Computational notes on a nanobody against a bacterial helix-turn-helix protein

The target was a helix-turn-helix protein from Bacteria; the sequence used may be one domain of it: MAEDIRKLFGKNLRKIRGAQKISQEELAFRCGLHRTYVSSVERGERNISLENIQKLAEALEVSMKDLIPEE

The starting binder was a nanobody, numbered here, like the target, sequentially along the chain: QVQLQESGGGLVQAGGSLRLSCAASGSVSSSDTTGWYRQAPGKEREFVAAIFDDDDTSYADSVKGRFTISRDNAKNTVYLQMNSLKPEDTAVYYCAVLQWTRTRKLYWGQGTQVTVSS

In silico complex, binder last:
Amino acid sequence: MAEDIRKLFGKNLRKIRGAQKISQEELAFRCGLHRTYVSSVERGERNISLENIQKLAEALEVSMKDLIPEE
Amino acid sequence: QVQLQESGGGLVQAGGSLRLSCAASGSVSSSDTTGWYRQAPGKEREFVAAIFDDDDTSYADSVKGRFTISRDNAKNTVYLQMNSLKPEDTAVYYCAVLQWTRTRKLYWGQGTQVTVSS
């Protein structure tokens, strides 16, 4: 069966953030979300909302499409 | 809509302390997130610390244990207490405020110079 979409999103987020060499702490500031929330999203523990996907995308200067994982 | 004024920078000997202030005015909100960045000559601007609306804080690894961010909501002022300063801390320090309403708004102060001599 397909991998959990929350885990796929978290892996993709971590990859994009890591490529920019931005810590979870800095990303948290940039998007106004707590670091623990960012951490749990990257671990696939959150069913992230569209609004929070938008916050992450703007903070990382990518499109929301870039954050959505490919299957 | 939000104006930020940093103060408290200056020249200090290694091992010394400084406290930076960031006074906010204009359309400020208690839900604003405030952070500090710094930029040393020839280097990229880097994140230093942030304080969130619930007073939770975050720090760059390079300053953990030495710097403390705090807030006085009555004065709309955020402080960065910098202890055990090192020459590597020499930079222009910028206050930044993030407001998120319908869109993301990021406001920057003019910067304050911190110079740590050995």

The structures and the effects on binding described here were all computed, not measured: each call rests on how a structure prediction model judged the interface.

The first candidate carried p.Ser58Val, in CDR2 of the binder. Ser58 made only slight contact with Glu25 and Arg35 of the target. The substitution was evaluated for its effect on binding, and the predicted call was favorable, so Val58 was carried forward into the best design so far. In the model, Val58 sat firmly against target Glu25, while binder Phe52 lost its contact with target Phe29. A likely reason for the gain is that valine, larger and less polar than serine, filled the space beside Glu25 better.

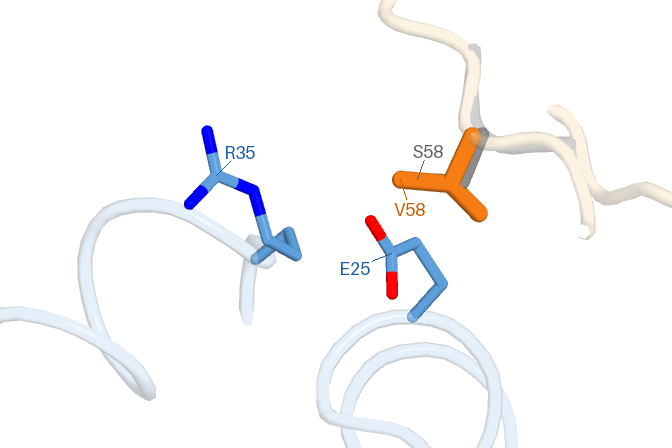
Close-up of p.Ser58Val, with the old side chain in gray, the new one in orange and target residues Glu25 and Arg35 in blue. In every panel, a dashed line is a polar contact in that particular model; the description keeps to bonds found in a majority of the models.

The next candidate combined p.Asp56Tyr in CDR2 with p.Leu98Gly in CDR3. Asp56 lay against target His34, and Leu98 lay against target Phe29 and Cys31. This double variant was predicted to engage the target far less strongly than the best design so far, which therefore stayed unchanged. The model could not place the variant on the target with confidence, so no new contacts can be described. Glycine has no side chain with which to replace leucine's nonpolar contacts, which may have contributed, but the pair does not show how much of the loss belonged to Tyr56.

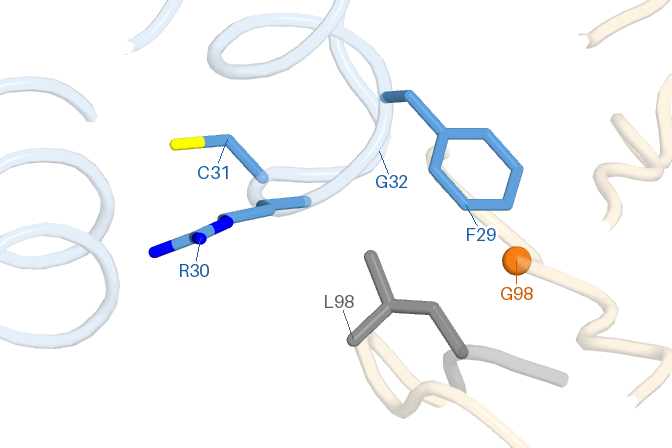
Close-up of p.Leu98Gly, with target residues Phe29, Arg30, Cys31 and Gly32.

A single substitution in CDR3 followed, p.Arg104Leu. The side chain of Arg104 formed a hydrogen bond to the backbone of target Arg30 and lay along target Glu58, although its positive charge was also close to that of Arg30. In this variant, recognition of the target was predicted to be poorer, and Arg104 was kept. Leu104 rested against target Glu58 and Ala59, and its backbone formed a hydrogen bond to Glu58. Binder Leu98 also gained contact with Arg30. The loss of the arginine side chain's hydrogen bond may have outweighed these gains in this version of the binder.

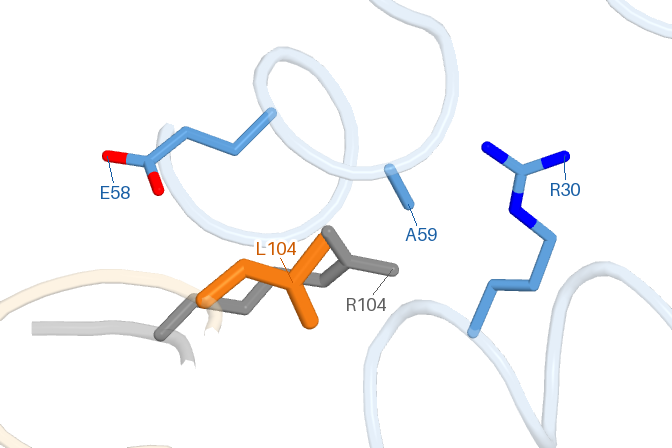
Close-up of p.Arg104Leu, with target residues Arg30, Glu58 and Ala59.

Another pair came next: p.Asp56Ala in CDR2 and p.Arg102Gly in CDR3. Asp56 still lay against target His34, whereas Arg102 had no steady contact with the target. For the binder carrying both substitutions, the association with the target was predicted to be favored over the best design so far, and both were carried forward. Ala56 kept the contact with His34, Gly102 lightly met target Gln54, and binder Arg104 gained contact with target Ala59. The small alanine evidently sufficed to keep the His34 contact, but the two substitutions were not separated, so neither can be given the credit.

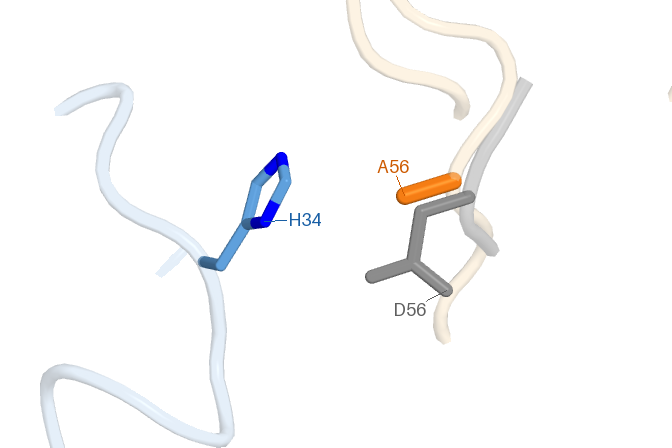
Close-up of p.Asp56Ala, with target residue His34.

p.Arg104Leu then returned, this time together with p.Thr33Val in CDR1. Thr33 rested against target Phe29. Arg104 still had its side-chain hydrogen bond to the backbone of Arg30, along with a hydrogen bond from its own backbone to Glu58 and contact with Glu58 and Ala59. The double mutant was expected to bind the target more avidly than the best design so far, and Val33 and Leu104 were both carried forward. Val33 kept the contact with Phe29. Leu104 reached target Cys31, Lys55, Glu58 and Ala59 while keeping the backbone hydrogen bond to Glu58. Nearby, Leu98 touched Arg30, the backbone of Gly102 formed a hydrogen bond to Gln54, and Trp100 exchanged contact with Glu58 for contact with Glu51. Leu104 had been disfavored when tried alone in an earlier version, so its value seems to depend on its surroundings, on Val33, or on both; these results do not say which.

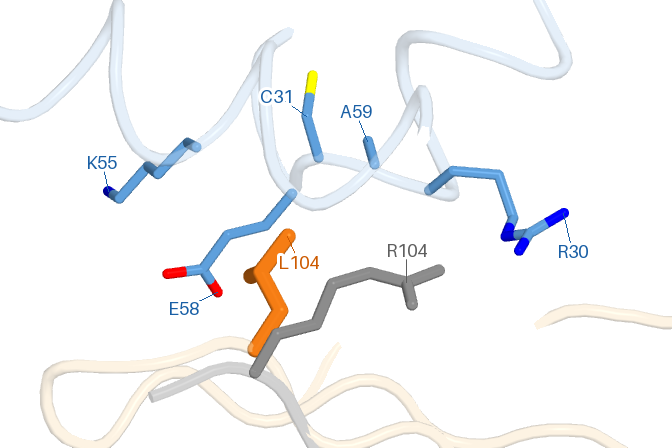
Close-up of p.Arg104Leu in the candidate that also carried p.Thr33Val, with target residues Arg30, Cys31, Lys55, Glu58 and Ala59.

The following candidate paired p.Tyr59Arg in CDR2 with p.Leu98Phe in CDR3. Tyr59 made slight contact with target Glu25, and Leu98 now lay against Phe29, Arg30 and Cys31. The pair was evaluated for its effect on binding, and the predicted call was strongly unfavorable; neither substitution was kept. The model gave no reliable placement for the complex. An arginine near Glu25 would bring opposite charges together, yet any such benefit did not rescue the pair. Phenylalanine is bulkier than leucine and may have fitted poorly at position 98, though Arg59 could equally have contributed.

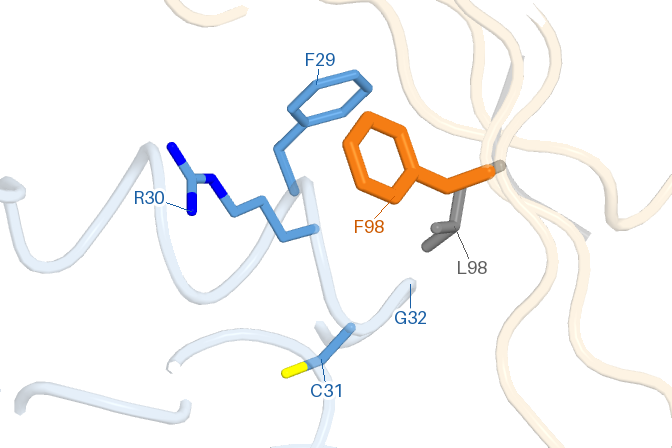
Close-up of p.Leu98Phe, with target residues Phe29, Arg30, Cys31 and Gly32.

p.Gly102Lys was then tried alone in CDR3. Gly102 met the target through a hydrogen bond from its backbone to Gln54. The variant was predicted to engage the target less strongly than the best design so far, and Gly102 stayed. Lys102 kept the same backbone hydrogen bond, so the contacts do not explain the loss. They show only that the long, charged side chain brought no new contact of its own.

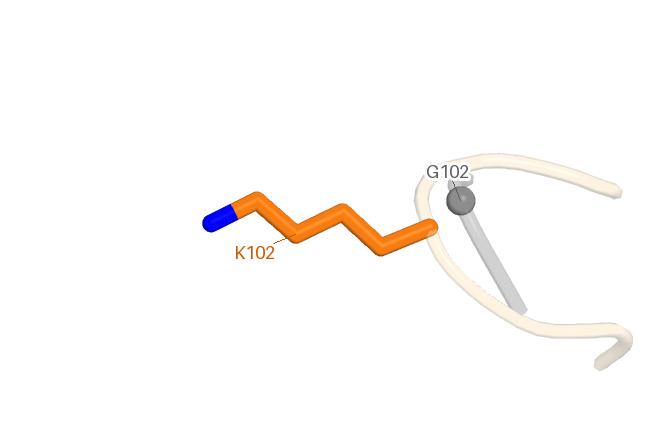
Close-up of p.Gly102Lys, with no target residue close enough to be drawn.

Two polar replacements were combined next, p.Asp54Ser in CDR2 and p.Leu98Asn in CDR3. Asp54 formed a hydrogen bond to target His34, while Leu98 lay against Phe29, Arg30 and Cys31. In this variant, recognition of the target was predicted to be poorer, and the best design so far was retained. Ser54 still formed a hydrogen bond to His34. The side chain of Asn98 formed hydrogen bonds to the backbone of Phe29 and Arg30 and still touched Phe29, but contact with Cys31 was gone. Trp100 also gained a hydrogen bond to Glu51. New polar contacts thus did not make up for whatever was lost, possibly including leucine's nonpolar surface, though Ser54 may also have played a part.

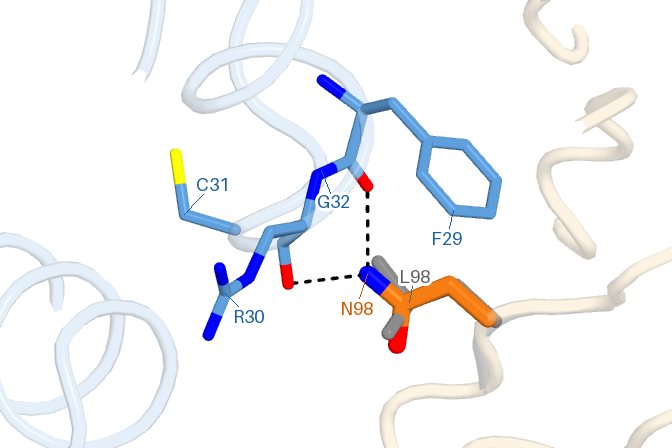
Close-up of p.Leu98Asn, with target residues Phe29, Arg30, Cys31 and Gly32.

The candidate after that carried p.Ala50Gly in CDR2 and p.Gly102Ser in CDR3. Ala50 rested against target Phe29, and the backbone of Gly102 formed its hydrogen bond to Gln54. For this binder, the association with the target was predicted to be strongly disfavored relative to the best design so far, so both changes were dropped. Gly50 made only slight contact with Phe29, and Ser102 only grazed Gln54, without the hydrogen bond. Elsewhere, Ala96 lost Phe29, Leu98 lost Cys31, and Trp100 shifted from Glu51 to Glu58. Removing alanine's small nonpolar side chain may have loosened the packing around Phe29, but the shares of the two substitutions cannot be separated.

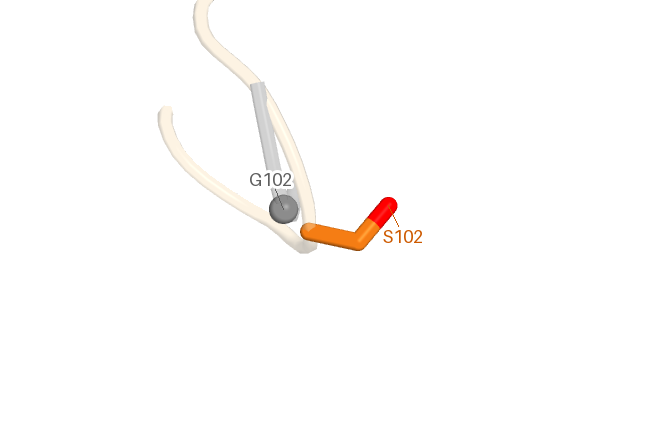
Close-up of p.Gly102Ser, with no target residue close enough to be drawn.

p.Gly35Ser in CDR1 was tried together with p.Leu98Trp in CDR3. Gly35 made slight contact with target Phe29, and Leu98 spanned Phe29, Arg30 and Cys31. The double mutant was expected to bind the target far less avidly than the best design so far, which was left as it stood. No trustworthy placement emerged from the model. Both new side chains are larger than the ones they replaced, so crowding is a plausible cause, but the pair does not show where it arose.

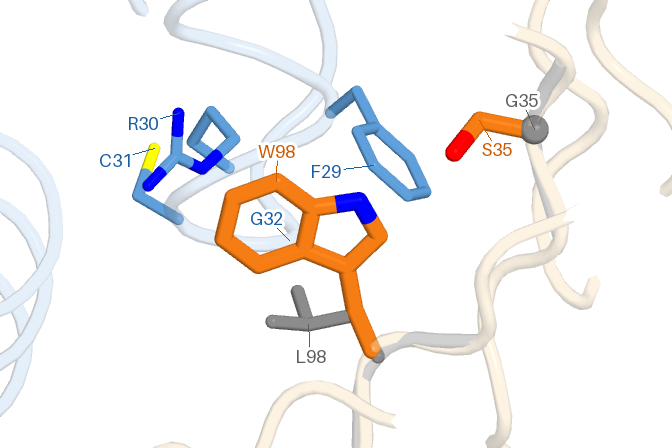
Close-up of p.Leu98Trp and p.Gly35Ser, with the variant laid onto the earlier design's pose and target residues Phe29, Arg30, Cys31 and Gly32 shown.

Next came p.Phe52Ile in CDR2 with p.Ala96Phe in CDR3. Phe52 lay against target Ala28, Gly32, Leu33 and His34, and Ala96 against Phe29. The pair was evaluated for its effect on binding, and the predicted call was strongly unfavorable, so Phe52 and Ala96 remained. The complex could not be modelled with confidence. Isoleucine lacks phenylalanine's aromatic ring, and Phe96 is much bulkier than alanine; either change could have been responsible.

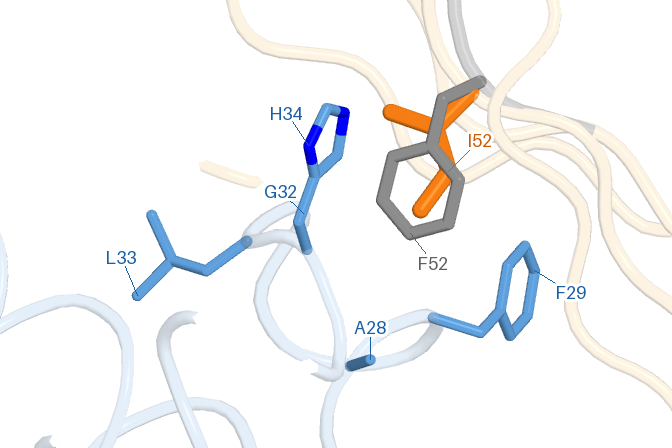
Close-up of p.Phe52Ile, with the variant laid onto the earlier design's pose and target residues Ala28, Phe29, Gly32, Leu33 and His34 shown.

Position 52 was then examined alone with p.Phe52Asn, replacing the same phenylalanine and its contacts with Ala28, Gly32, Leu33 and His34. This variant was predicted to engage the target far less strongly than the best design so far, and Phe52 was kept. Again the model offered no dependable placement. With no second substitution present, the loss belongs to this one; a small polar side chain is probably a poor substitute for a large aromatic one here.

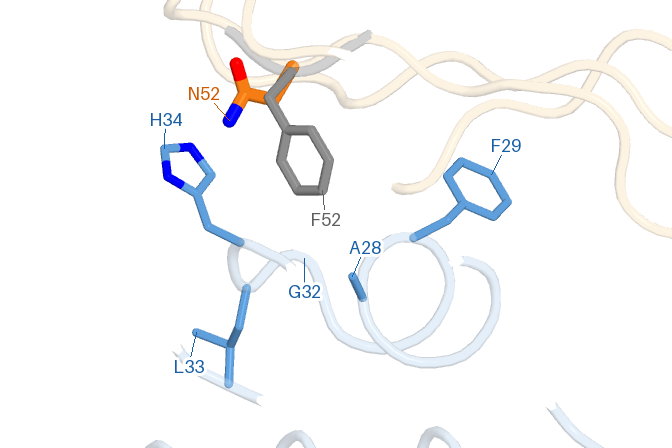
Close-up of p.Phe52Asn, with the variant laid onto the earlier design's pose and target residues Ala28, Phe29, Gly32, Leu33 and His34 shown.

p.Leu104Ile followed in CDR3. Leu104 lay against target Cys31, Lys55, Glu58 and Ala59, with its backbone hydrogen-bonded to Glu58. In this variant, recognition of the target was predicted to be intact, about the same as before, so Leu104 was simply retained. Ile104 kept the backbone hydrogen bond and the contacts with Lys55, Glu58 and Ala59. Both it and Leu98 lost Cys31, while Trp100 gained a hydrogen bond to Glu51. The two side chains are similar in size and equally nonpolar, which probably explains the small effect.

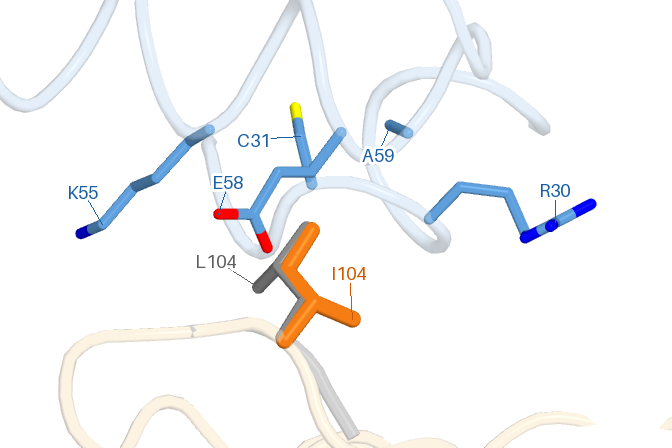
Close-up of p.Leu104Ile, with target residues Arg30, Cys31, Lys55, Glu58 and Ala59.

Two CDR3 leucines were replaced together by p.Leu98Ala and p.Leu106Asp. Leu98 lay against Phe29, Arg30 and Cys31, and Leu106 against Phe29 and Arg30. For the binder carrying both, the association with the target was predicted to be strongly disfavored relative to the best design so far, and both leucines stayed. The model did not settle on a credible complex. Alanine offers less nonpolar surface than leucine, and aspartate puts a charge where a nonpolar side chain had faced Phe29. Either could have hurt, and the pair does not rank them.

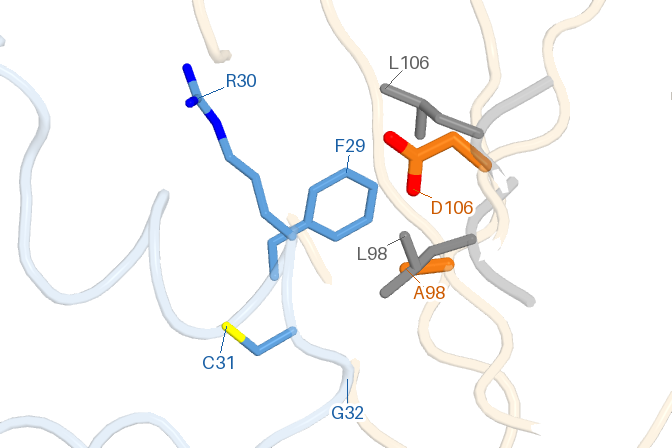
Close-up of p.Leu98Ala and p.Leu106Asp, with target residues Phe29, Arg30, Cys31 and Gly32.

Position 52 was revisited with p.Phe52Trp, exchanging one aromatic side chain for a larger one. Phe52 still contacted Ala28, Gly32, Leu33 and His34. The mutant was expected to bind the target far less avidly than the best design so far, and Phe52 was retained. Trp52 touched Ala28, Phe29, Leu33, His34 and Arg35, and its side chain formed a hydrogen bond to the backbone of Leu33. These contacts do not account for the large predicted loss; tryptophan's extra bulk may simply suit the site badly.

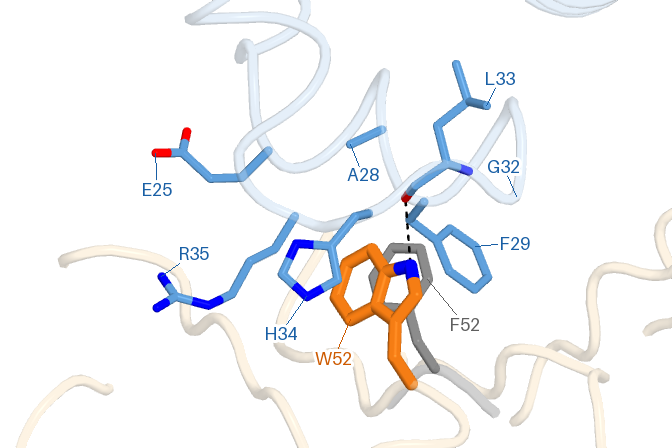
Close-up of p.Phe52Trp, with target residues Glu25, Ala28, Phe29, Gly32, Leu33, His34 and Arg35.

p.Gly102Arg put arginine back at position 102, where Gly102 had been using its backbone to hydrogen-bond Gln54. The substitution was evaluated for its effect on binding, and the predicted call was unfavorable; glycine remained. Arg102 kept the backbone hydrogen bond, and Trp100 gained one to Glu51. As with lysine, the contacts leave the loss unexplained.

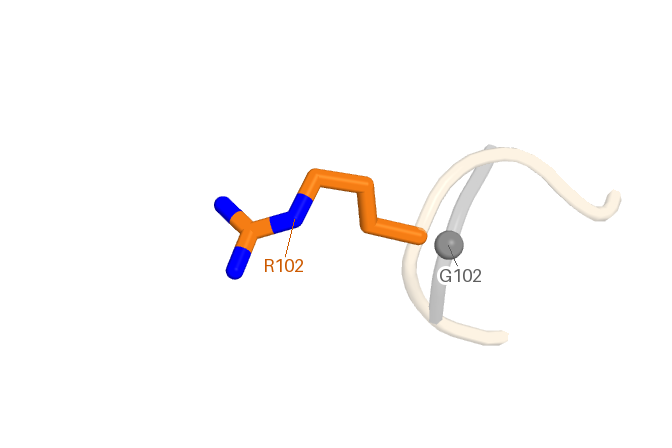
Close-up of p.Gly102Arg, with no target residue close enough to be drawn.

The overall best was therefore the design carrying Val33, Ala56, Val58, Gly102 and Leu104, predicted to bind far better than the starting binder: QVQLQESGGGLVQAGGSLRLSCAASGSVSSSDVTGWYRQAPGKEREFVAAIFDDDATVYADSVKGRFTISRDNAKNTVYLQMNSLKPEDTAVYYCAVLQWTGTLKLYWGQGTQVTVSS

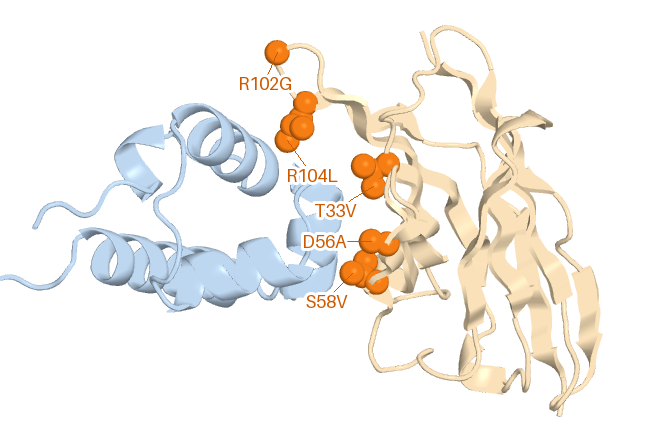
The whole final complex, with the target in pale blue, the binder in pale orange and the side chains that differ from the start as orange spheres.

Taken together, the predictions favor a binder that surrounds target Phe29 with nonpolar side chains and fits closely against the neighboring loop. Phe52 had the clearest requirement: asparagine and tryptophan each failed alone, and isoleucine failed in a pair, so phenylalanine itself is the choice to keep. Leucine is likewise favored at position 98, where every replacement tried, whether smaller, larger or polar, accompanied a predicted loss, although always beside a second substitution. Ala50, Ala96 and Leu106 also face Phe29 and are best left alone, with the caution that their changes were tested only in pairs.

Around the edge, valine at 58 is favored beside Glu25, and a small alanine at 56 is compatible with His34. At position 104, leucine or isoleucine suits the patch formed by Lys55, Glu58 and Ala59 in the final setting, though leucine was disfavored in an earlier one. Glycine is preferred at 102, since lysine and arginine each lowered the prediction alone. Asp54 is a sensible partner for His34, although serine could make a hydrogen bond there too. What the predictions advise against is a polar or oversized side chain at 52, long charged side chains at 102, and the assumption that an added hydrogen bond will repay a lost nonpolar fit.